The target was a carboxyltransferase domain-containing protein from Gammaproteobacteria, or possibly one domain of it: MSVAANSPLLNVIPGAQIQHFYGRSLFQFFNSTWRLDSRADRMGIRLQGDLLKCHLQSMISEGISLGAVQVPADGQPIVLMNDRQTIGGYPRLGTLTPLACSRLAQCKLSDTARFKAIGLLQAQREYRCFLQRFR

The starting binder was this nanobody, numbered sequentially along its chain: EVQLVESGGGLVQAGGSLRLSCAASGSITEILLSRWYRQAPGKQRELVASIISGGITNYVDSVKGRFTISRDNAENTLYLQMNSLKPEDTAVYYCWDLILGRRVGEYWGQGTQVTVSS

Structure prediction before any mutation:
């Protein structure tokens, strides 16, 4: 029996569409451990865990950024890892920071991850600290 | 630890107005999302209105144009201005906050009764 060495805590900037989710689902997303599953193939990384519920059935798709956390109708979240891809109509919880996207991209299938909500100011500080490491 | 306390409920005649308040106290870093729910006798609790930290709001269709949700971030107080009240608005109204902390937490108020007489 082995303990997974790769279980990062990934920062997420919550978006305006969190208003469309059940409160319990928002709590569960940010307080649960999620197993990484790439069954959605080249669209992104699907997260195995409790299914998330949304008040809305569908939404009009708009531009979607790398690291967006979308929740399709089946309730299984997916993190967009390919910025040339649009996944139409799904509600979005938020967007991983650039550092969080990099860390997620380094994970292996069946690794686990947890997600932490951060505000815009903290996200800006994280980015500035990241950039300073290359000076 | 965070506590939510509602106030402002009461009895009002149809066509009248009430303003509900929900004061949040405790160690609060940032409120990400606030909502008002209501539960009428014999019915399930339903979402009424929501507001995110950036100020964007959303309302259930039955209250659009009549209710306004707002928040005073300096005082961590959520408001619901209810105008043109109808007997159908009679319910216990609950505030709900999703708050940053060491972990994201969800908090509920105890509820305040709103009764609209015809």
């Amino acid at each position: 029996m082995s303990v997974a060495a790769n279980s990062p805590l990934l920062n997420v900037i919550p978006g305006a569409q969190i208003q469309h989710f059940y409160g319990r689902s928002l709590f569960q997303f940010f307080n649960s451990t999620w197993r990484l599953d790439s069954r959605a193939d080249r669209m992104g990384i699907r997260l195995q865990g409790d299914l998330l519920k949304c008040h809305l059935q569908s939404m009009i798709s708009e531009g979607i950024s790398l690291g967006a956390v979308q929740v399709p109708a089946d309730g299984q979240p997916i993190v967009l890892m390919n910025d040339r891809q649009t996944i139409g109509g799904y509600p979005r919880l938020g967007t991983l920071t650039p550092l969080a996207c990099s860390r997620l991209a380094q994970c292996k299938l069946s690794d686990t991850a947890r997600f932490k909500a951060i505000g815009l100011l903290q996200a800006q500080r994280e980015y500035r600290c990241f950039l300073q490491r290359f000076r | 630890e965070v506590q939510l306390v509602e106030s402002g409920g009461g009895l009002v005649q149809a066509g009248g107005s009430l303003r509900l308040s929900c004061a949040a106290s405790g160690s609060i870093t940032e409120i990400l999302l606030s909502r008002w729910y209501r539960q009428a006798p014999g019915k399930q609790r339903e979402l009424v209105a929501s507001i995110i930290s950036g100020g964007i709001t959303n309302y259930v269709d039955s209250v659009k144009g009549r209710f306004t949700i707002s928040r005073d971030n300096a005082e961590n107080t959520l408001y619901l201005q209810m105008n043109s009240l109808k007997p159908e608005d009679t319910a216990v109204y609950y505030c709900w906050d999703l708050i940053l902390g060491r972990r994201v937490g969800e908090y509920w108020g105890q509820g305040t009764q709103v009764t609209v007489s015809s």

All structures and outcomes described here were computed rather than measured, and they remain unverified predictions.

Round 1 made three mutations to the nanobody: L32F in CDR1, and L98F and G105S in CDR3. Leu32 had rested on the target's Pro14 and Leu98 on its Leu26, while Gly105 had no steady partner. The predicted effect on binding was positive, and this variant became the template for further mutations. Phe32 reached the target's Pro14, Gly15 and Ile18, Phe98 lay against Ile18, Phe30 and Ala117, and Ser105 grazed Ala117. Nearby, the binder's Leu100 gained contacts and its Val104 lost some. The larger rings probably covered this nonpolar surface better, though no one mutation could be credited from this round alone.

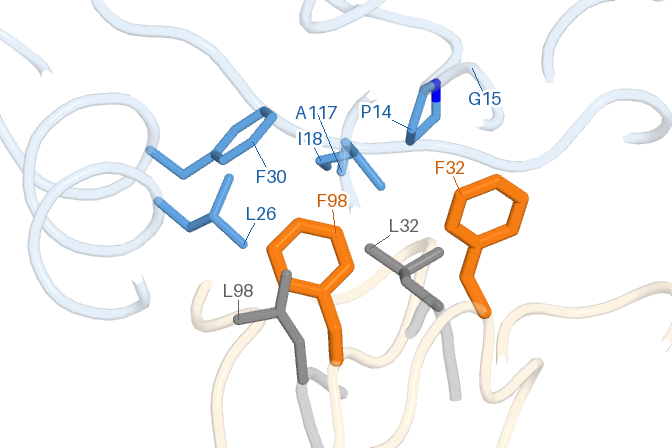
L32F and L98F among the target's Pro14, Gly15, Ile18, Leu26, Phe30 and Ala117, with old side chains in gray, new ones in orange and target residues in blue. These views use one predicted model apiece and draw its polar contacts as dashes; a bond that most other predictions lack is treated as absent in the text.

Round 2 tried I52Y in CDR2, where Ile52 sat against Ala16 and Gln19 on a target helix. In this variant, the modelled interaction with the target was greatly weakened. Tyr52 kept both partners and added Gly15, so lost contact was not the explanation. A long, rigid ring may have suited the spot less well than compact isoleucine.

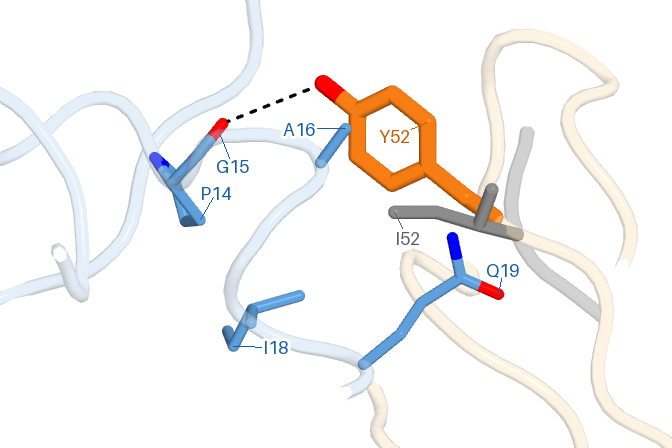
I52Y beside the target's Gly15, Ala16 and Gln19.

Round 3 introduced L100Y in CDR3. Leu100 had been nestled among the target's Pro14, Ala117, Ile118 and Gly119. The predicted strength of binding shrank sharply. Tyr100 held on to Ala117 alone, and the binder's Phe98 slipped off that same residue. Tyrosine, bulkier and tipped with a polar hydroxyl, apparently could not settle where leucine had.

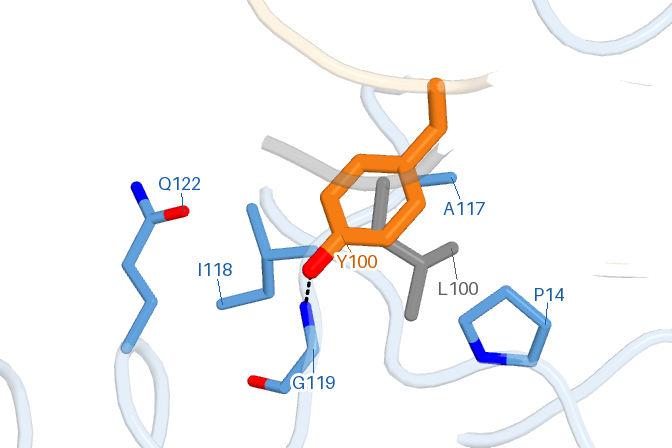
L100Y with the target's Pro14, Ala117, Ile118 and Gly119.

Round 4 made the CDR2 mutation I51V, at a residue that only brushed the target's Gln19. With this mutation, the complex was expected to be about as stable as before, and the template stayed. Val51 brushed Gln19 in the same way, which suggested that the missing carbon had done little at the interface.

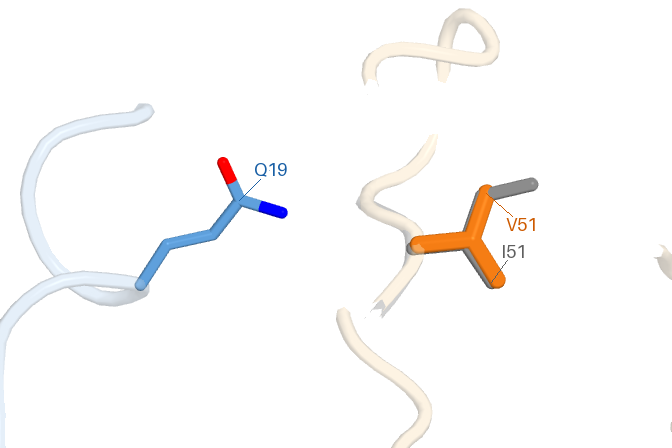
I51V near the target's Gln19.

Round 5 combined F32M, I52S and R102W, one in each CDR. Phe32 had covered the target's Pro14, Gly15 and Ile18, Ile52 had met Ala16 and Gln19, and Arg102 had lightly touched Lys116 and Ala117. The predicted verdict on binding was strongly unfavorable. The variant could not be placed on the target with confidence, so there were no new contacts to read. Giving up a ring at 32 and nonpolar bulk at 52 may have loosened the fit, but the tryptophan could also have contributed.

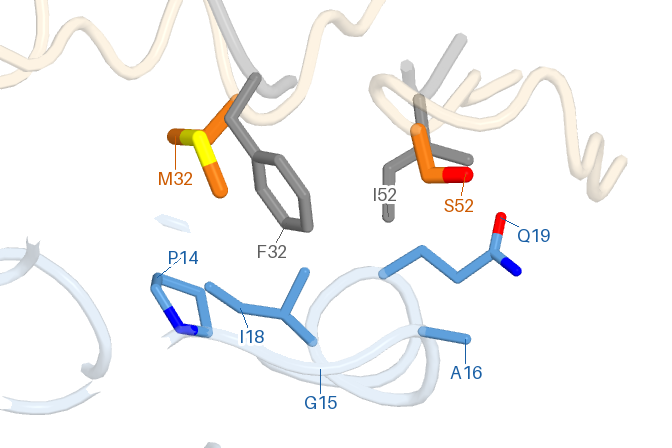
F32M and I52S with the target's Pro14, Gly15, Ala16, Ile18 and Gln19.

Round 6 tested F98L, restoring the original leucine where Phe98 lay against the target's Ile18, Phe30 and Ala117. In the predictions, this variant fell far short of the template, and no reliable binding arrangement emerged. Because the mutation came alone, it showed that the template depended on Phe98. The broad ring probably bridged these nonpolar target residues in a way that leucine could not.

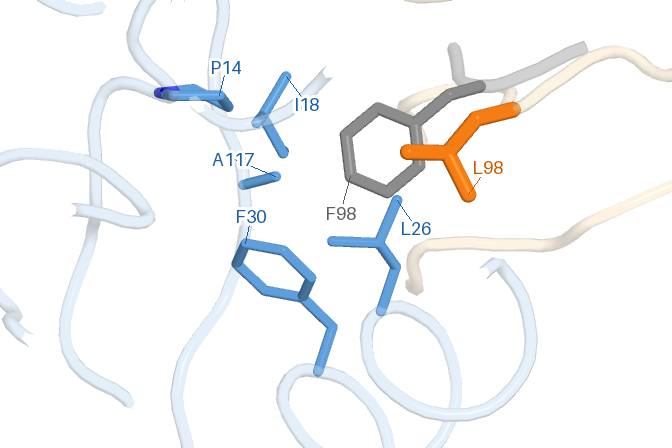
F98L among the target's Ile18, Leu26, Phe30 and Ala117.

Round 7 brought together R35F, F98V and E106V. Arg35, in CDR1, had hydrogen-bonded to the target's backbone at Gln19 and Phe21, and Phe98 had its nonpolar patch around Phe30. Glu106, in CDR3, had leaned on the target's Leu26 and Phe27 and hydrogen-bonded to the Phe27 backbone. The computed effect on binding was severely negative, with no trustworthy position for the nanobody. Phenylalanine and valine side chains cannot make those hydrogen bonds, and valine at 98 was smaller even than the leucine just tried. Any of these losses might have been enough.

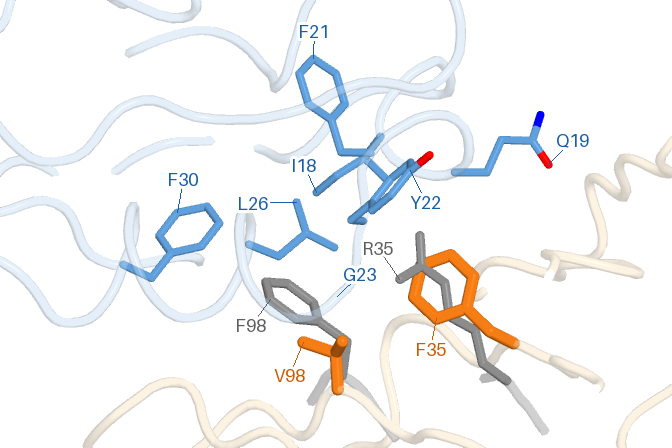
R35F and F98V with the target's Ile18, Gln19, Phe21, Leu26 and Phe30.

Round 8 applied F32W, S50R and I52M. Phe32 had lain across the target's Pro14, Gly15 and Ile18, while in CDR2 Ser50 had hydrogen-bonded to Gln19 and Ile52 had rested on Ala16 and Gln19. The predicted interaction was much weaker, and the model found no convincing way to dock the variant. All three replacements were longer than the originals, so crowding along this stretch of the target was plausible, though it could not be pinned on one of them.

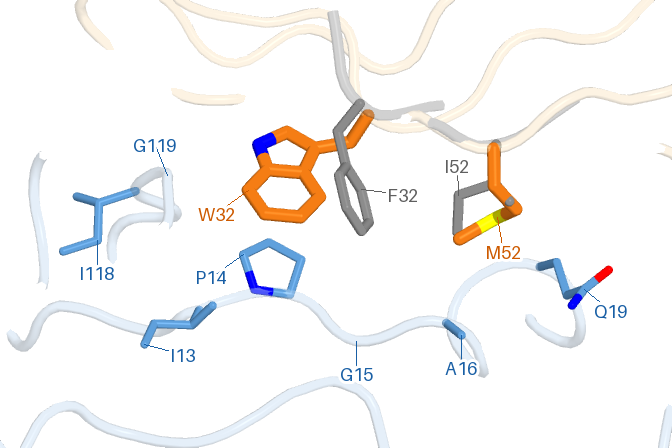
F32W and I52M near the target's Pro14, Gly15, Ala16 and Gln19.

Round 9 grouped R35Y, I52S and F98Y. In the template, Arg35 bonded to the target's backbone at Gln19 and Phe21, Ile52 touched Ala16 and Gln19, and Phe98 touched Ile18, Phe30 and Ala117. The expected strength of binding dropped steeply, and the nanobody's placement was again uncertain. Tyrosine kept the ring at 98 but would have brought a hydroxyl into nonpolar surroundings. Its effect could not be separated from the loss of Arg35 and Ile52.

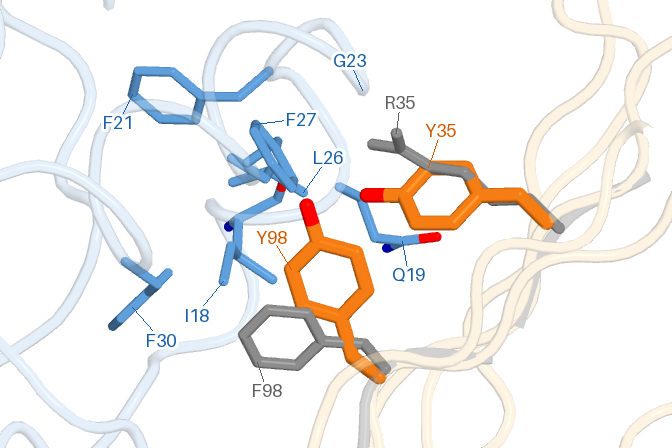
F98Y and R35Y, with the variant laid onto the template's pose, near the target's Ile18, Gln19, Phe21 and Phe30.

Round 10 tried F32L alone, returning leucine to the place where Phe32 met the target's Pro14, Gly15 and Ile18. The resulting complex was predicted to be roughly as stable as before, and the template kept its phenylalanine. Leu32 only skimmed Pro14, Ile18 and Ala117, while the binder's Phe98 traded Ile18 and Ala117 for Leu26 and Phe27. That rearrangement may have compensated, leaving the ring at 32 dispensable in this setting.

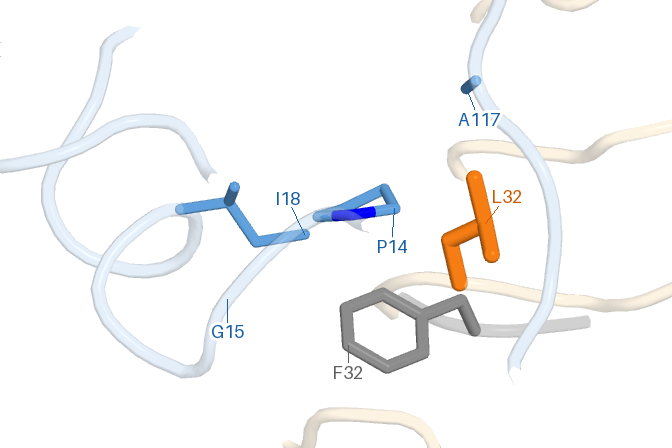
F32L beside the target's Pro14, Gly15, Ile18 and Ala117.

Round 11 introduced T29I in CDR1, where Thr29 had no lasting contact with the target. The modelled verdict on binding was favorable, and this variant became the new template. Ile29 had no steady partner either, but the nanobody shifted on the target. Its Phe32 left Gly15 and Ile18 for Ala117 and Ile118, and its Trp96 moved from Leu26 to Gly23. Any benefit was probably indirect, perhaps through the way a more hydrophobic residue shaped CDR1.

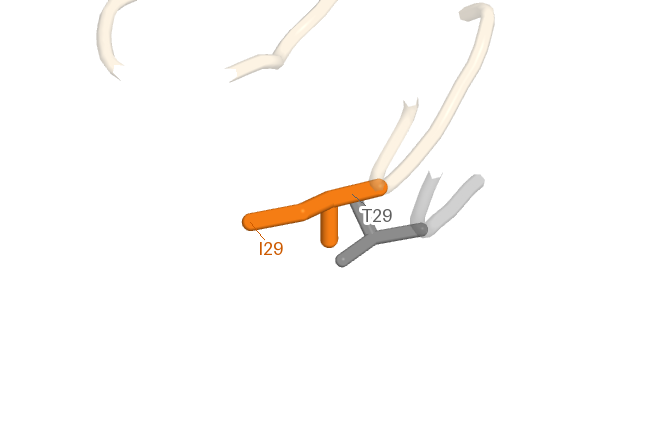
T29I, with no target residue close enough to be drawn.

Round 12 tested I52F, again replacing the isoleucine that rested on the target's Ala16 and Gln19. This variant was predicted to underperform the template by a wide margin. The nanobody adopted a different pose, with Phe52 against Pro14, Phe30 and Ala117. Since phenylalanine and tyrosine had both fared badly here, the likely trouble was the ring's size and shape rather than tyrosine's hydroxyl.

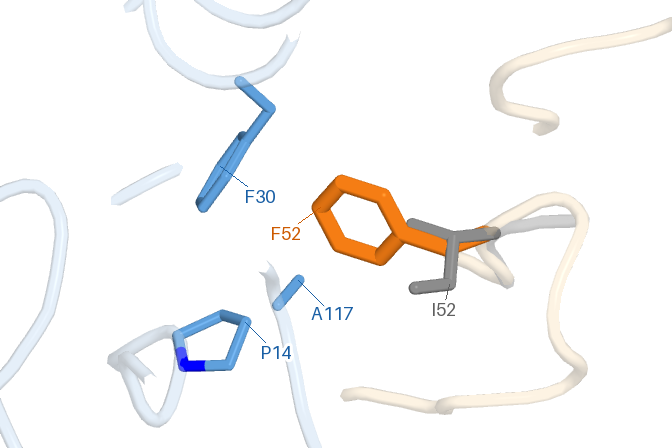
I52F, with the old binder laid onto the new pose, beside the target's Pro14, Phe30 and Ala117.

Round 13 revisited F32L, now with Ile29 in place and Phe32 lying on the target's Pro14, Ala117 and Ile118. The predicted effect on binding was negative. Leu32 retained only Pro14, and a new contact between the binder's Leu100 and Ala117 evidently did not make up the difference. The shifted pose seemed to need the ring's reach, so a mutation that had been neutral in one template carried a cost in the next.

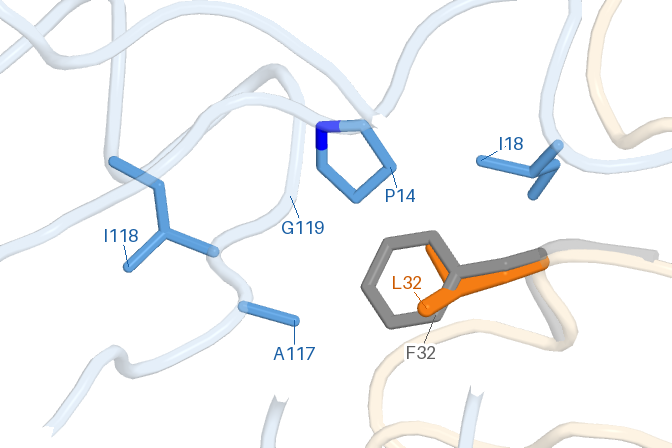
F32L with the target's Pro14, Ala117 and Ile118.

Round 14 combined L33R, R35Y and I52L, all around the target's Gln19. Leu33, in CDR1, had pressed on Ile18 and Gln19, Arg35 had bonded to the backbone of Gln19 and Phe21, and Ile52 had met Ala16 and Gln19. The computed interaction was greatly weakened, and no dependable pose was found. A charge at a nonpolar contact and the loss of Arg35's hydrogen bonds were both plausible causes, and the subtler change at 52 could not be judged separately.

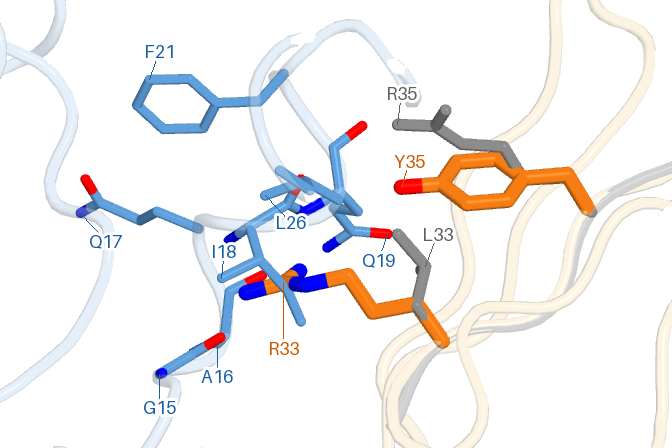
L33R and R35Y, with the variant laid onto the template's pose, near the target's Ile18, Gln19 and Phe21.

Round 15 made the mutation T57M in CDR2, where Thr57 just grazed the target's Gln19. The predicted strength of binding persisted at about the same level, and the template was unchanged. Met57 made no steady contact, consistent with a position at the rim that contributed little.

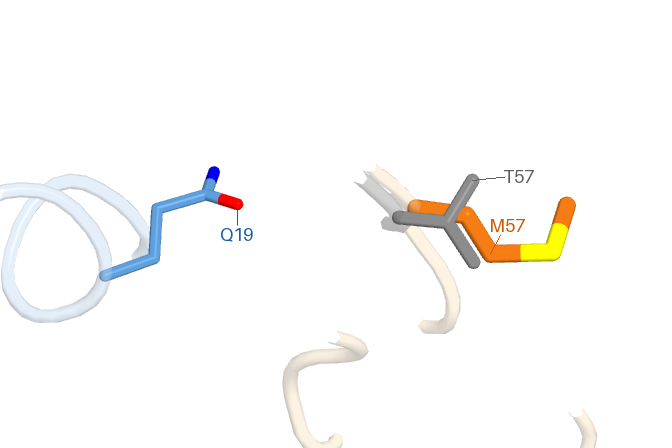
T57M near the target's Gln19.

Round 16 applied L33V, L100F and S105F. Leu33 had lain against the target's Ile18 and Gln19, Leu100 by now only brushed Ala117, and Ser105 had come to rest on Phe27. With these mutations, the complex was expected to be far less stable, and its geometry could not be modelled with confidence. Valine may have been too short at 33, or the two new rings too bulky for CDR3. The latter would echo L100Y, but none of the three was tested alone.

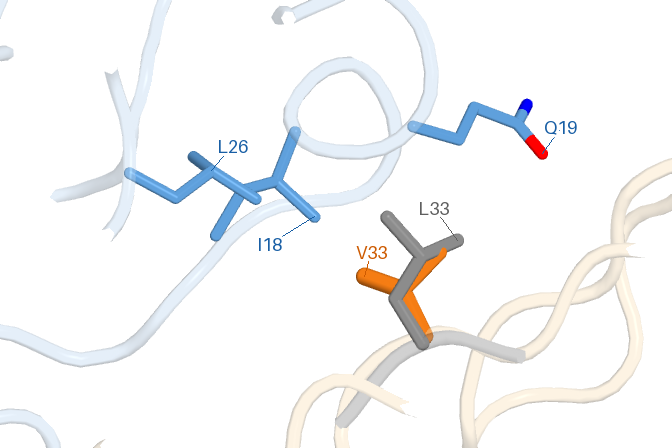
L33V beside the target's Ile18, Gln19 and Leu26.

The best design overall was the template from round 11, carrying T29I, L32F, L98F and G105S. It was predicted to bind far better than the starting nanobody, with moderate confidence in the modelled interface.

Its sequence was: EVQLVESGGGLVQAGGSLRLSCAASGSIIEIFLSRWYRQAPGKQRELVASIISGGITNYVDSVKGRFTISRDNAENTLYLQMNSLKPEDTAVYYCWDFILGRRVSEYWGQGTQVTVSS

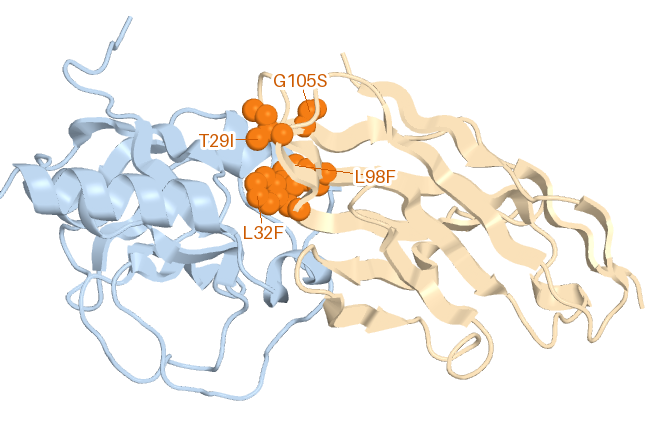
The whole final complex, with the target in pale blue, the binder in pale orange and the side chains that differ from the start as orange spheres.

Against this target, the predictions favored two well-placed aromatic rings on the binder. Phe98, with the stronger support, ended up on the target's Leu26 and Phe30. Phe32 covered Pro14, Ala117 and Ile118, and mattered once Ile29, itself favored without steady contact, had shifted the pose. Around them, the binder's Trp96 and Glu106 met Gly23, Ser105 met Phe27, and Val104 lay on Phe30 and Ala117.

Around the target's Gln19, the favored design offered medium-sized aliphatic side chains at Leu33 and Ile52, a small hydrogen-bonding one at Ser50, and Arg35 to bond with the backbone of Gln19 and Phe21. Changes at 33, 35 and 50 came only in groups, so their individual importance remained an inference. The binder's Arg103 and the backbone of Val104 also hydrogen-bonded to the target's Asn31, although Arg103 sat near the like-charged Arg114, a possible liability that went untested.

The predictions argued against aromatic rings at binder position 52, tyrosine at 100, and a return to leucine at 98 or, alongside Ile29, at 32. Peripheral positions 51 and 57 tolerated the mutations tried but gained nothing from them. Overall, the model favored rings on the broad nonpolar patch, with compact side chains and intact hydrogen bonds around the target's Gln19.